How does a small protein grip a site made largely of loops? The site on this bacterial O-acetyl-ADP-ribose deacetylase is rich in glycine, which offers backbone for hydrogen bonding but no side chain to hold. Hydrophobic and charged residues lie close by, so a binder must suit several chemistries at once. All structures and outcomes here are predictions, and none has been checked by experiment.

The target: MSNRGGGDHPKIQLVRGDITKQVVDAIVNAANSSLLGGGGVDGAIHRAAGPELVQHCRLLGGCQTGQAKVTPGFRLTARWIVHTVGPVWRGGTNGEPEQLASCYRESLARADEVGATSVAFPAISTGIFGYPIRAAAHIAVATVRTAATSVGVVRFVCFDDETWDAYESELDRP

The starting binder, with 79 residues: DFYDLLDYLLDHGDPEEIEAALDAYERYISRNPDDFLRFLRRRLRSAPPAQRAAIRFAIRLARALRRGDEGAFDRFGFQ

Co-folded model of the target and the binder:
């Protein structure tokens, strides 16, 4: 079968760096369920976007695990922020794999809605939320590779060697 | 103090409470990464299995800060 849809899946890039500095249409924020900011990358995104972001997020009423909501990027280079709430790891039998895959699908769907064609993702759920890094990277790569989306480029932004190695290993798989 | 709070949260708190504590004490942790790392290594040996991933993540953060990566708090994905 000619799989013209195979060319419809995003091209995947892997980079080290700061997600707030990525030159893409949308960046994804691994957010707390309130959407009102947190530590780490979430806090950095809010600081870089400026105070209008939290004011806007207060009107959204939070976000459920596995879901995503889009906001303007405000002062960020990226035009849009897609806020998604990853699962807390409870051993893998509480729907965590499906919820994590949903974060990627829902974020790409929000990007499609605003016409974003390049999207940068952080690692989701692999910090304090405790998702095992290699398993999370597998879900991230597998879900993006099979996503039905108009997004042309997905960039995974890695901060440290362990995260990079996990994503690189998954991208080397057929 | 910070370590009394974190000690309690590693035993009883949820991940968002742990994240909030780390965020609230960012300046202290950044100035005292060796103390933070010593605490984390002790707790890794005693913590329930469910908390070990969070502790290992925090150890990676502490090591980055000790190497002088002052931007680690902004770039690490706490969630």
């Amino acid at each position: 079968m000619s799989n013209r849809g195979g060319g419809d899946h995003p091209k995947i890039q892997l980079v080290r760096g700061d997600i707030t500095k990525q030159v893409v249409d949308a960046i994804v924020n691994a957010a707390n369920s309130s959407l009102l900011g947190g530590g780490g990358v979430d806090g950095a995104i809010h600081r870089a976007a400026g105070p209008e972001l939290v004011q806007h997020c207060r009107l959204l009423g939070g976000c459920q695990t596995g879901q995503a909501k889009v906001t303007p990027g405000f002062r960020l280079t990226a035009r849009w922020i897609v806020h998604t709430v990853g699962p807390v790891w409870r051993g893998g039998t509480n729907g965590e794999p499906e919820q994590l895959a949903s974060c990627y699908r829902e974020s790409l769907a929000r990007a499609d809605e605003v016409g974003a064609t390049s999207v940068a993702f952080p690692a989701i759920s692999t910090g304090i939320f405790g998702y095992p890094i290699r398993a999370a990277a597998h879900i991230a790569v597998a879900t993006v590779r099979t996503a039905a989306t108009s997004v042309g480029v997905v960039r995974f932004v890695c901060f440290d060697d362990e995260t990079w190695d996990a994503y690189e290993s998954e991208l080397d798989r057929p | 103090d910070f370590y009394d709070l974190l000690d309690y949260l590693l035993d009883h708190g949820d991940p968002e409470e742990i994240e909030a504590a780390l965020d609230a004490y960012e300046r202290y942790i950044s100035r005292n990464p060796d103390d933070f790392l010593r605490f984390l290594r002790r707790r890794l040996r005693s913590a329930p299995p469910a908390q070990r991933a969070a502790i290992r993540f925090a150890i990676r953060l502490a090591r980055a800060l000790r190497r002088g990566d002052e931007g680690a708090f902004d770039r690490f994905g706490f969630q």

The binder meets the site with helix 2, helix 4 and its C-terminal loop. Each candidate mutates the running best, initially this starting design, and is compared with it.

## Positions 19, 57 and 75

What happens with E19→Q/F57→Y/R75→L? The modelled interface deteriorates sharply. On helix 2, Q19 loses glutamate's hydrogen bonds to target N32 and the G39 backbone. Y57 on helix 4 still lies against target G127 and I128, while loop residue L75 adds target F159. The lost bonds may matter, but no mutation is isolated.

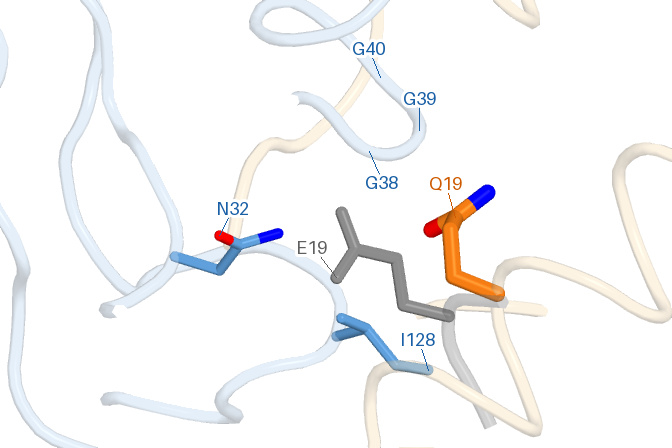
E19→Q beside target N32 and G39, with the old side chain gray, the new one orange and target residues blue. In every panel, a dashed line is a polar contact in that particular model; a bond that most other predictions lack is treated as absent in the text.

## A shorter acid

And E19→D alone? It is expected to help, and becomes the running best. Aspartate keeps both hydrogen bonds and adds contact with target G38, while binder E16 gains a bond to target S33. The shorter side chain may let helix 2 settle more snugly.

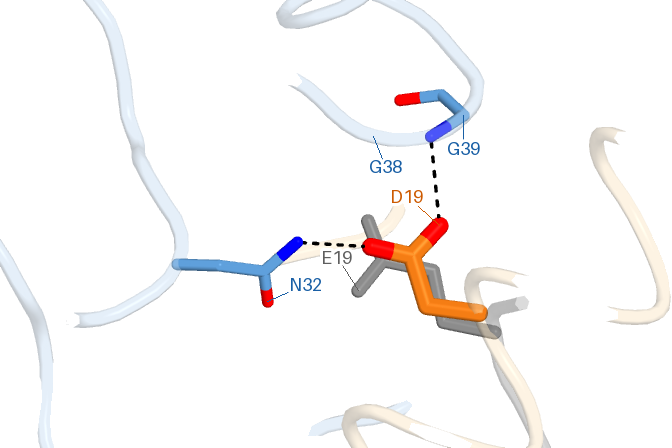
E19→D with target N32, G38 and G39.

## Next door on helix 2

Does A20→I matter? The prediction hardly moves, and the mutation is left behind. Neither side chain makes lasting contact with the target. Binder D19 loses its bond to target N32, apparently at little cost.

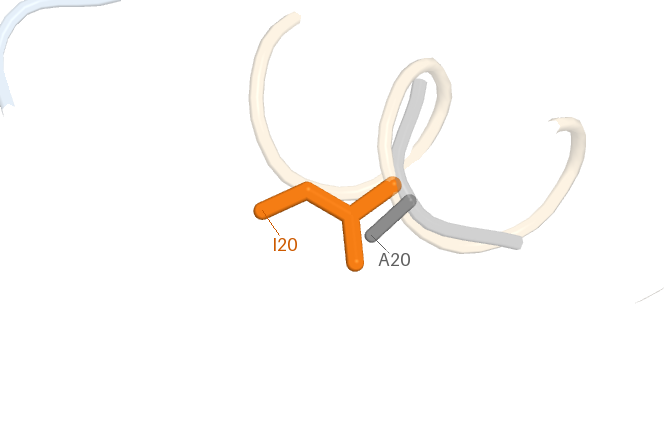
A20→I, with no target residue near enough to draw.

## Valine and lysine

How does E16→V/A54→K fare? It is about as likely to bind, by the model, so the running best stays. On helix 2, V16 gives up the hydrogen bonds to target S33 and only grazes N32 and F129. On helix 4, K54 touches target I128 as alanine does. The S33 bonds seem dispensable, unless lysine compensates.

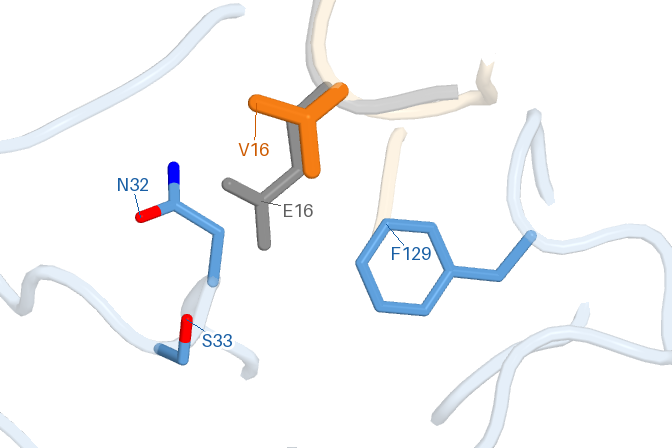
E16→V near target N32, S33 and F129.

## An amide in the loop

What does F76→N do? This candidate is expected to be a much weaker binder. N76 keeps the backbone hydrogen bond to target V41 and still touches F159, but loses D160. A small polar amide probably makes a poor substitute for a hydrophobic ring beside target F159.

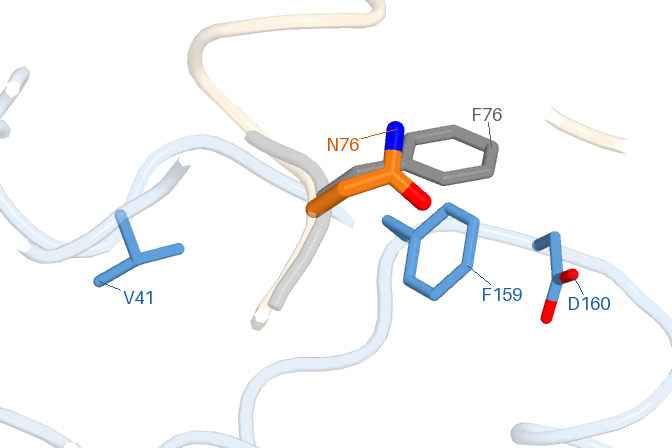
F76→N with target V41, F159 and D160.

## The C-terminus

What about Q79→D, at the binder's tip? It is expected to hurt. Aspartate keeps the backbone bond to target S125 and trades a bond to the G39 backbone for one to that of N32. It also brings negative charge close to target D42, and repulsion is a plausible cause.

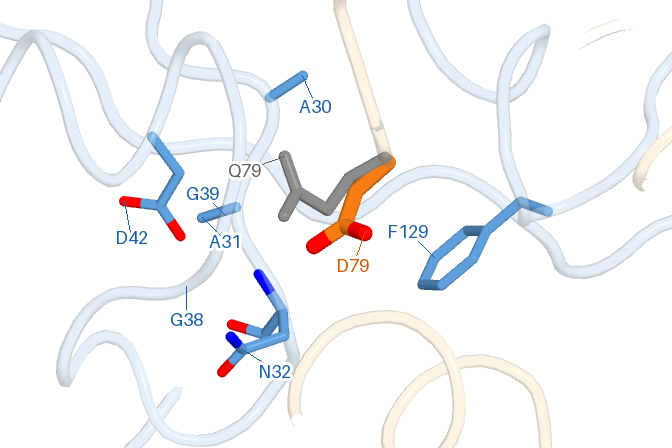
Q79→D among target A31, N32, G39 and D42.

## Along helix 4

Where does A53→M/R60→Q lead? The design is far less likely to bind, by the model. M53 touches target G130 just as alanine does, but neutral Q60 loses the salt bridges to target D160 and E162. The missing charge is the likelier culprit, though the mutations come together.

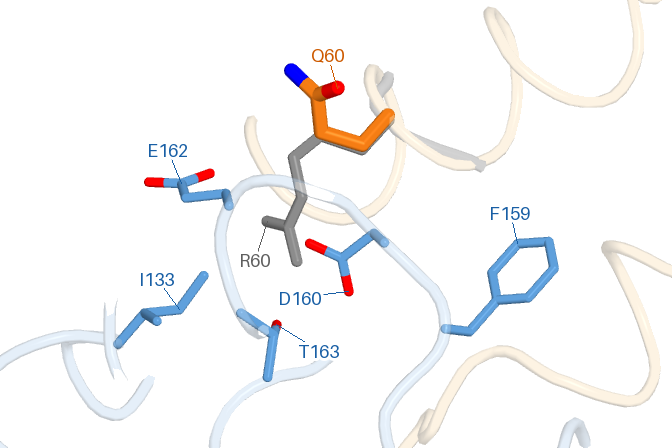
R60→Q near target D160 and E162.

## Threonine, proline and lysine

What comes of D19→T/A53→P/R60→K? The modelled interface improves, and all three carry forward. T19 hydrogen-bonds to target N32 and touches I128, fitting threonine's pairing of a hydroxyl with a methyl. P53 stays against target G130, and K60 preserves both salt bridges. Binder Q79 also gains a bond to target N32. The credit cannot be divided.

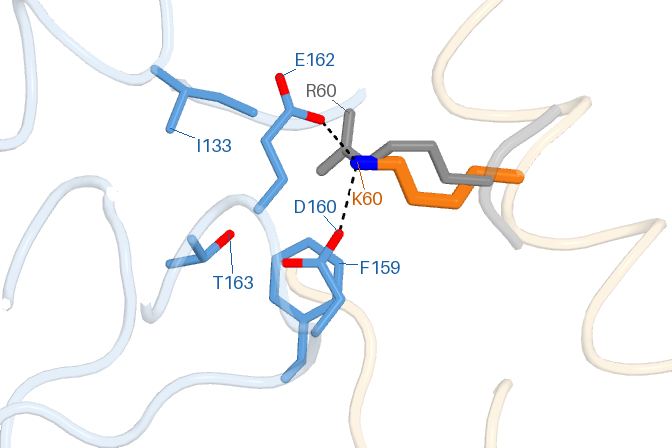
R60→K near target D160 and E162.

## Two hydrophobic positions

How does L22→A/F76→I compare? It is expected to be a weaker binder. On helix 2, A22 no longer reaches target I128, while I76 retains the contacts with target V41 and F159. Lost hydrophobic packing could explain this, as could an awkward fit for branched isoleucine.

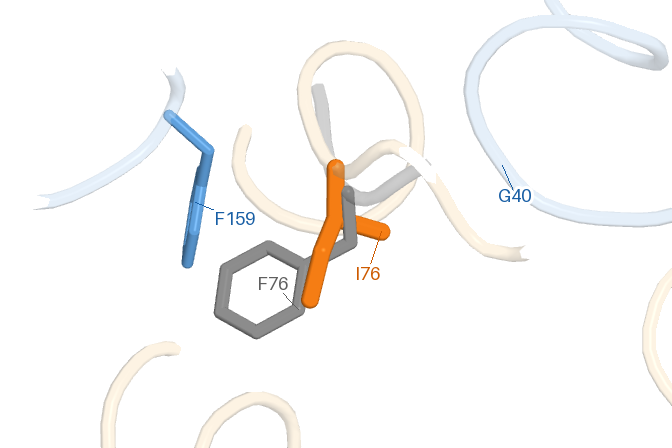
F76→I beside target G40 and F159.

## Across both helices

What follows from L22→Y/D23→P/P53→L? Predicted binding becomes much weaker. Y22 moves from target I128 to G39, P23 loses aspartate's salt bridge to target R47, and L53 shifts from target G130 to P132. Proline lacks a backbone NH and may also distort helix 2, so several causes are possible.

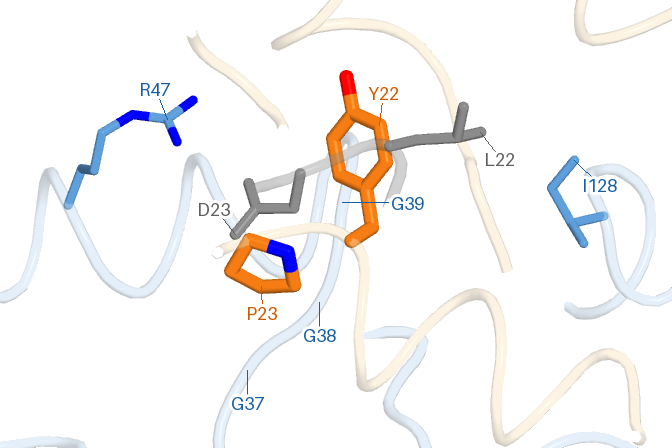
L22→Y/D23→P near target G38, G39, R47 and I128.

## Positions 71 and 79

What does the loop make of G71→R/Q79→N? The modelled interface deteriorates. Glycine has no stable target contact, whereas R71 approaches the like charge of target K21. The shorter N79 bonds to the backbone of target A30 instead of to N32, and binder T19 loses its N32 bond too. Either repulsion or reduced reach could be responsible.

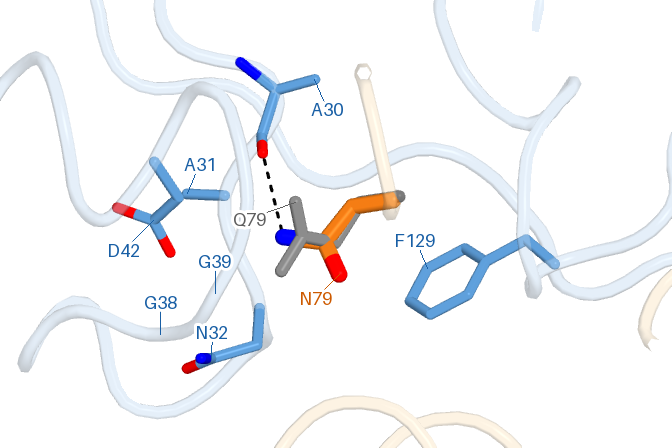
Q79→N among target A30, A31, N32 and F129.

## Positions 53, 60 and 74

Does P53→V/K60→Q/D74→W change the picture? The trio is expected to hurt badly. V53 still touches target G130, but Q60 again forfeits the bridges to target D160 and E162. In the loop, W74 rests against target A44 and R47 without aspartate's salt bridge to the latter. Losing charge pairs at two places probably outweighs any added packing.

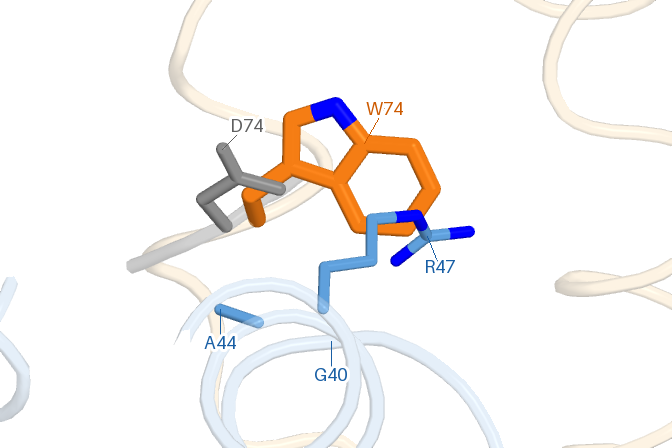
D74→W beside target A44 and R47.

## Two aromatic side chains

How does the site take T19→Y/F57→W? By the model, binding is far less likely. Y19 leaves target N32 and I128 for G38 and G39. W57 keeps target G127 but loses I128 and F159, and binder E16 loses its bonds to target S33. The bulkier side chains may push the helices out of place.

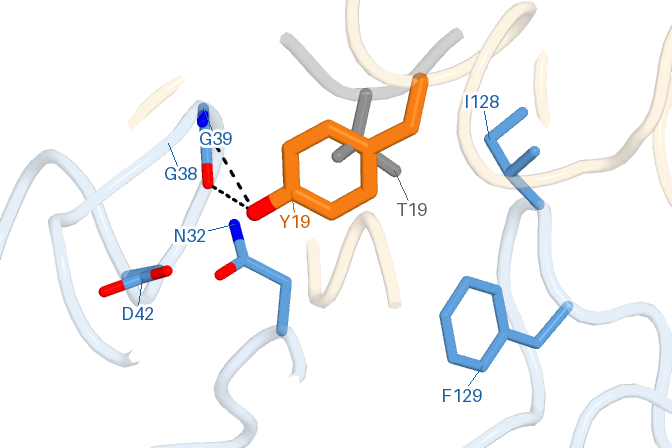
T19→Y near target N32, G38, G39 and I128.

## Positions 16, 23 and 78

What is the effect of E16→K/D23→S/F78→L? A much weaker binder is expected. The model cannot place it reliably, so there are no new contacts to explain the result. The mutations remove E16's acid beside target S33, D23's charge opposite target R47, and the loop ring that covers target G39 and G40. Any of these may contribute.

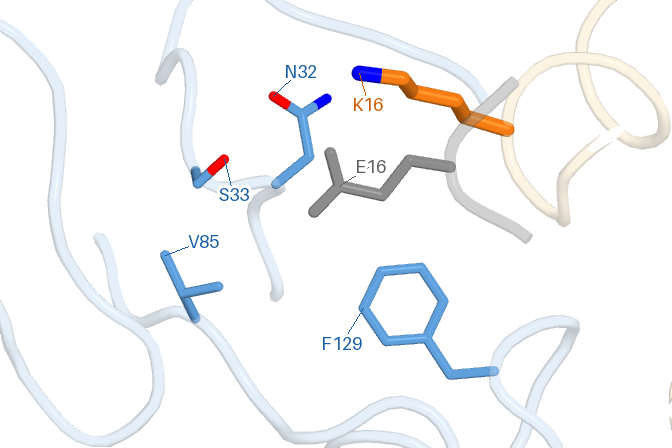
E16→K with target N32, S33 and F129.

## Neighbours in the loop

And R75→Q/F76→M? This candidate is expected to be a stronger binder, and becomes the running best. Q75 touches target G17 and F159 as well as D18, which arginine contacts without a salt bridge. M76 keeps the backbone bond to target V41 and the contact with F159. Flexible, hydrophobic methionine may fit where asparagine and isoleucine do not, though its effect cannot be separated from glutamine's.

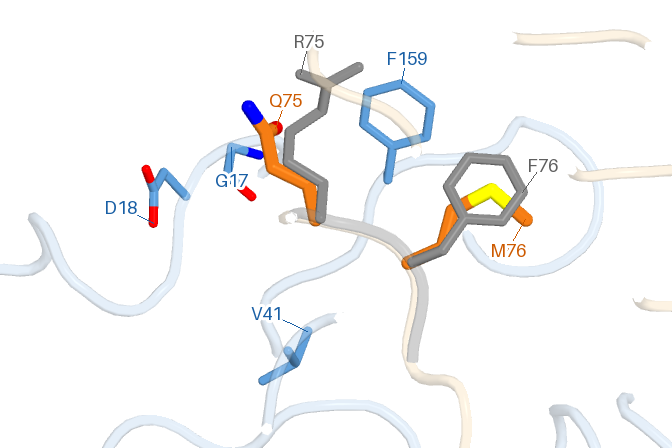
R75→Q/F76→M with target G17, D18, V41 and F159.

## What the target wants

The best design overall carries E19→T/A53→P/R60→K/R75→Q/F76→M. It has a confidently predicted interface and is far more likely to bind than the start, by the model.

Its sequence: DFYDLLDYLLDHGDPEEITAALDAYERYISRNPDDFLRFLRRRLRSAPPAQRPAIRFAIKLARALRRGDEGAFDQMGFQ

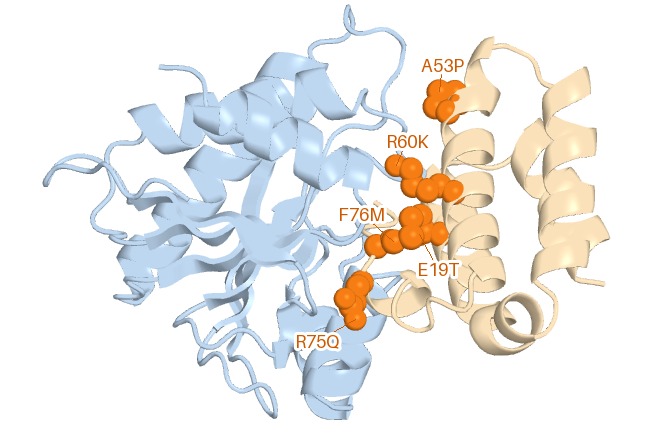
The final complex, with the target pale blue, the binder pale orange and side chains that differ from the start as orange spheres.

The predictions favor hydrophobic cover for target I128, supplied by binder P15, I18, L22 and F57, with a short hydrogen-bonding side chain at binder position 19. They favor matched charges: lysine or arginine at binder 60 facing target D160 and E162, and aspartates at 23 and 74 facing target R47. Much of this rests on combined mutations.

The binder's loop anchors through backbone bonds from positions 76, 78 and 79 to target V41, I128 and S125. It fares best with glutamine at 75 and 79, methionine or phenylalanine at 76, and F78 retained. Binder position 20 appears tolerant, as may 16 and 54.

The clearest things to avoid are a small polar residue at 76 and an acid at 79. Designs that neutralize 60, put proline at 23, or enlarge the side chains at 19 and 57 to tyrosine and tryptophan are also predicted to do poorly.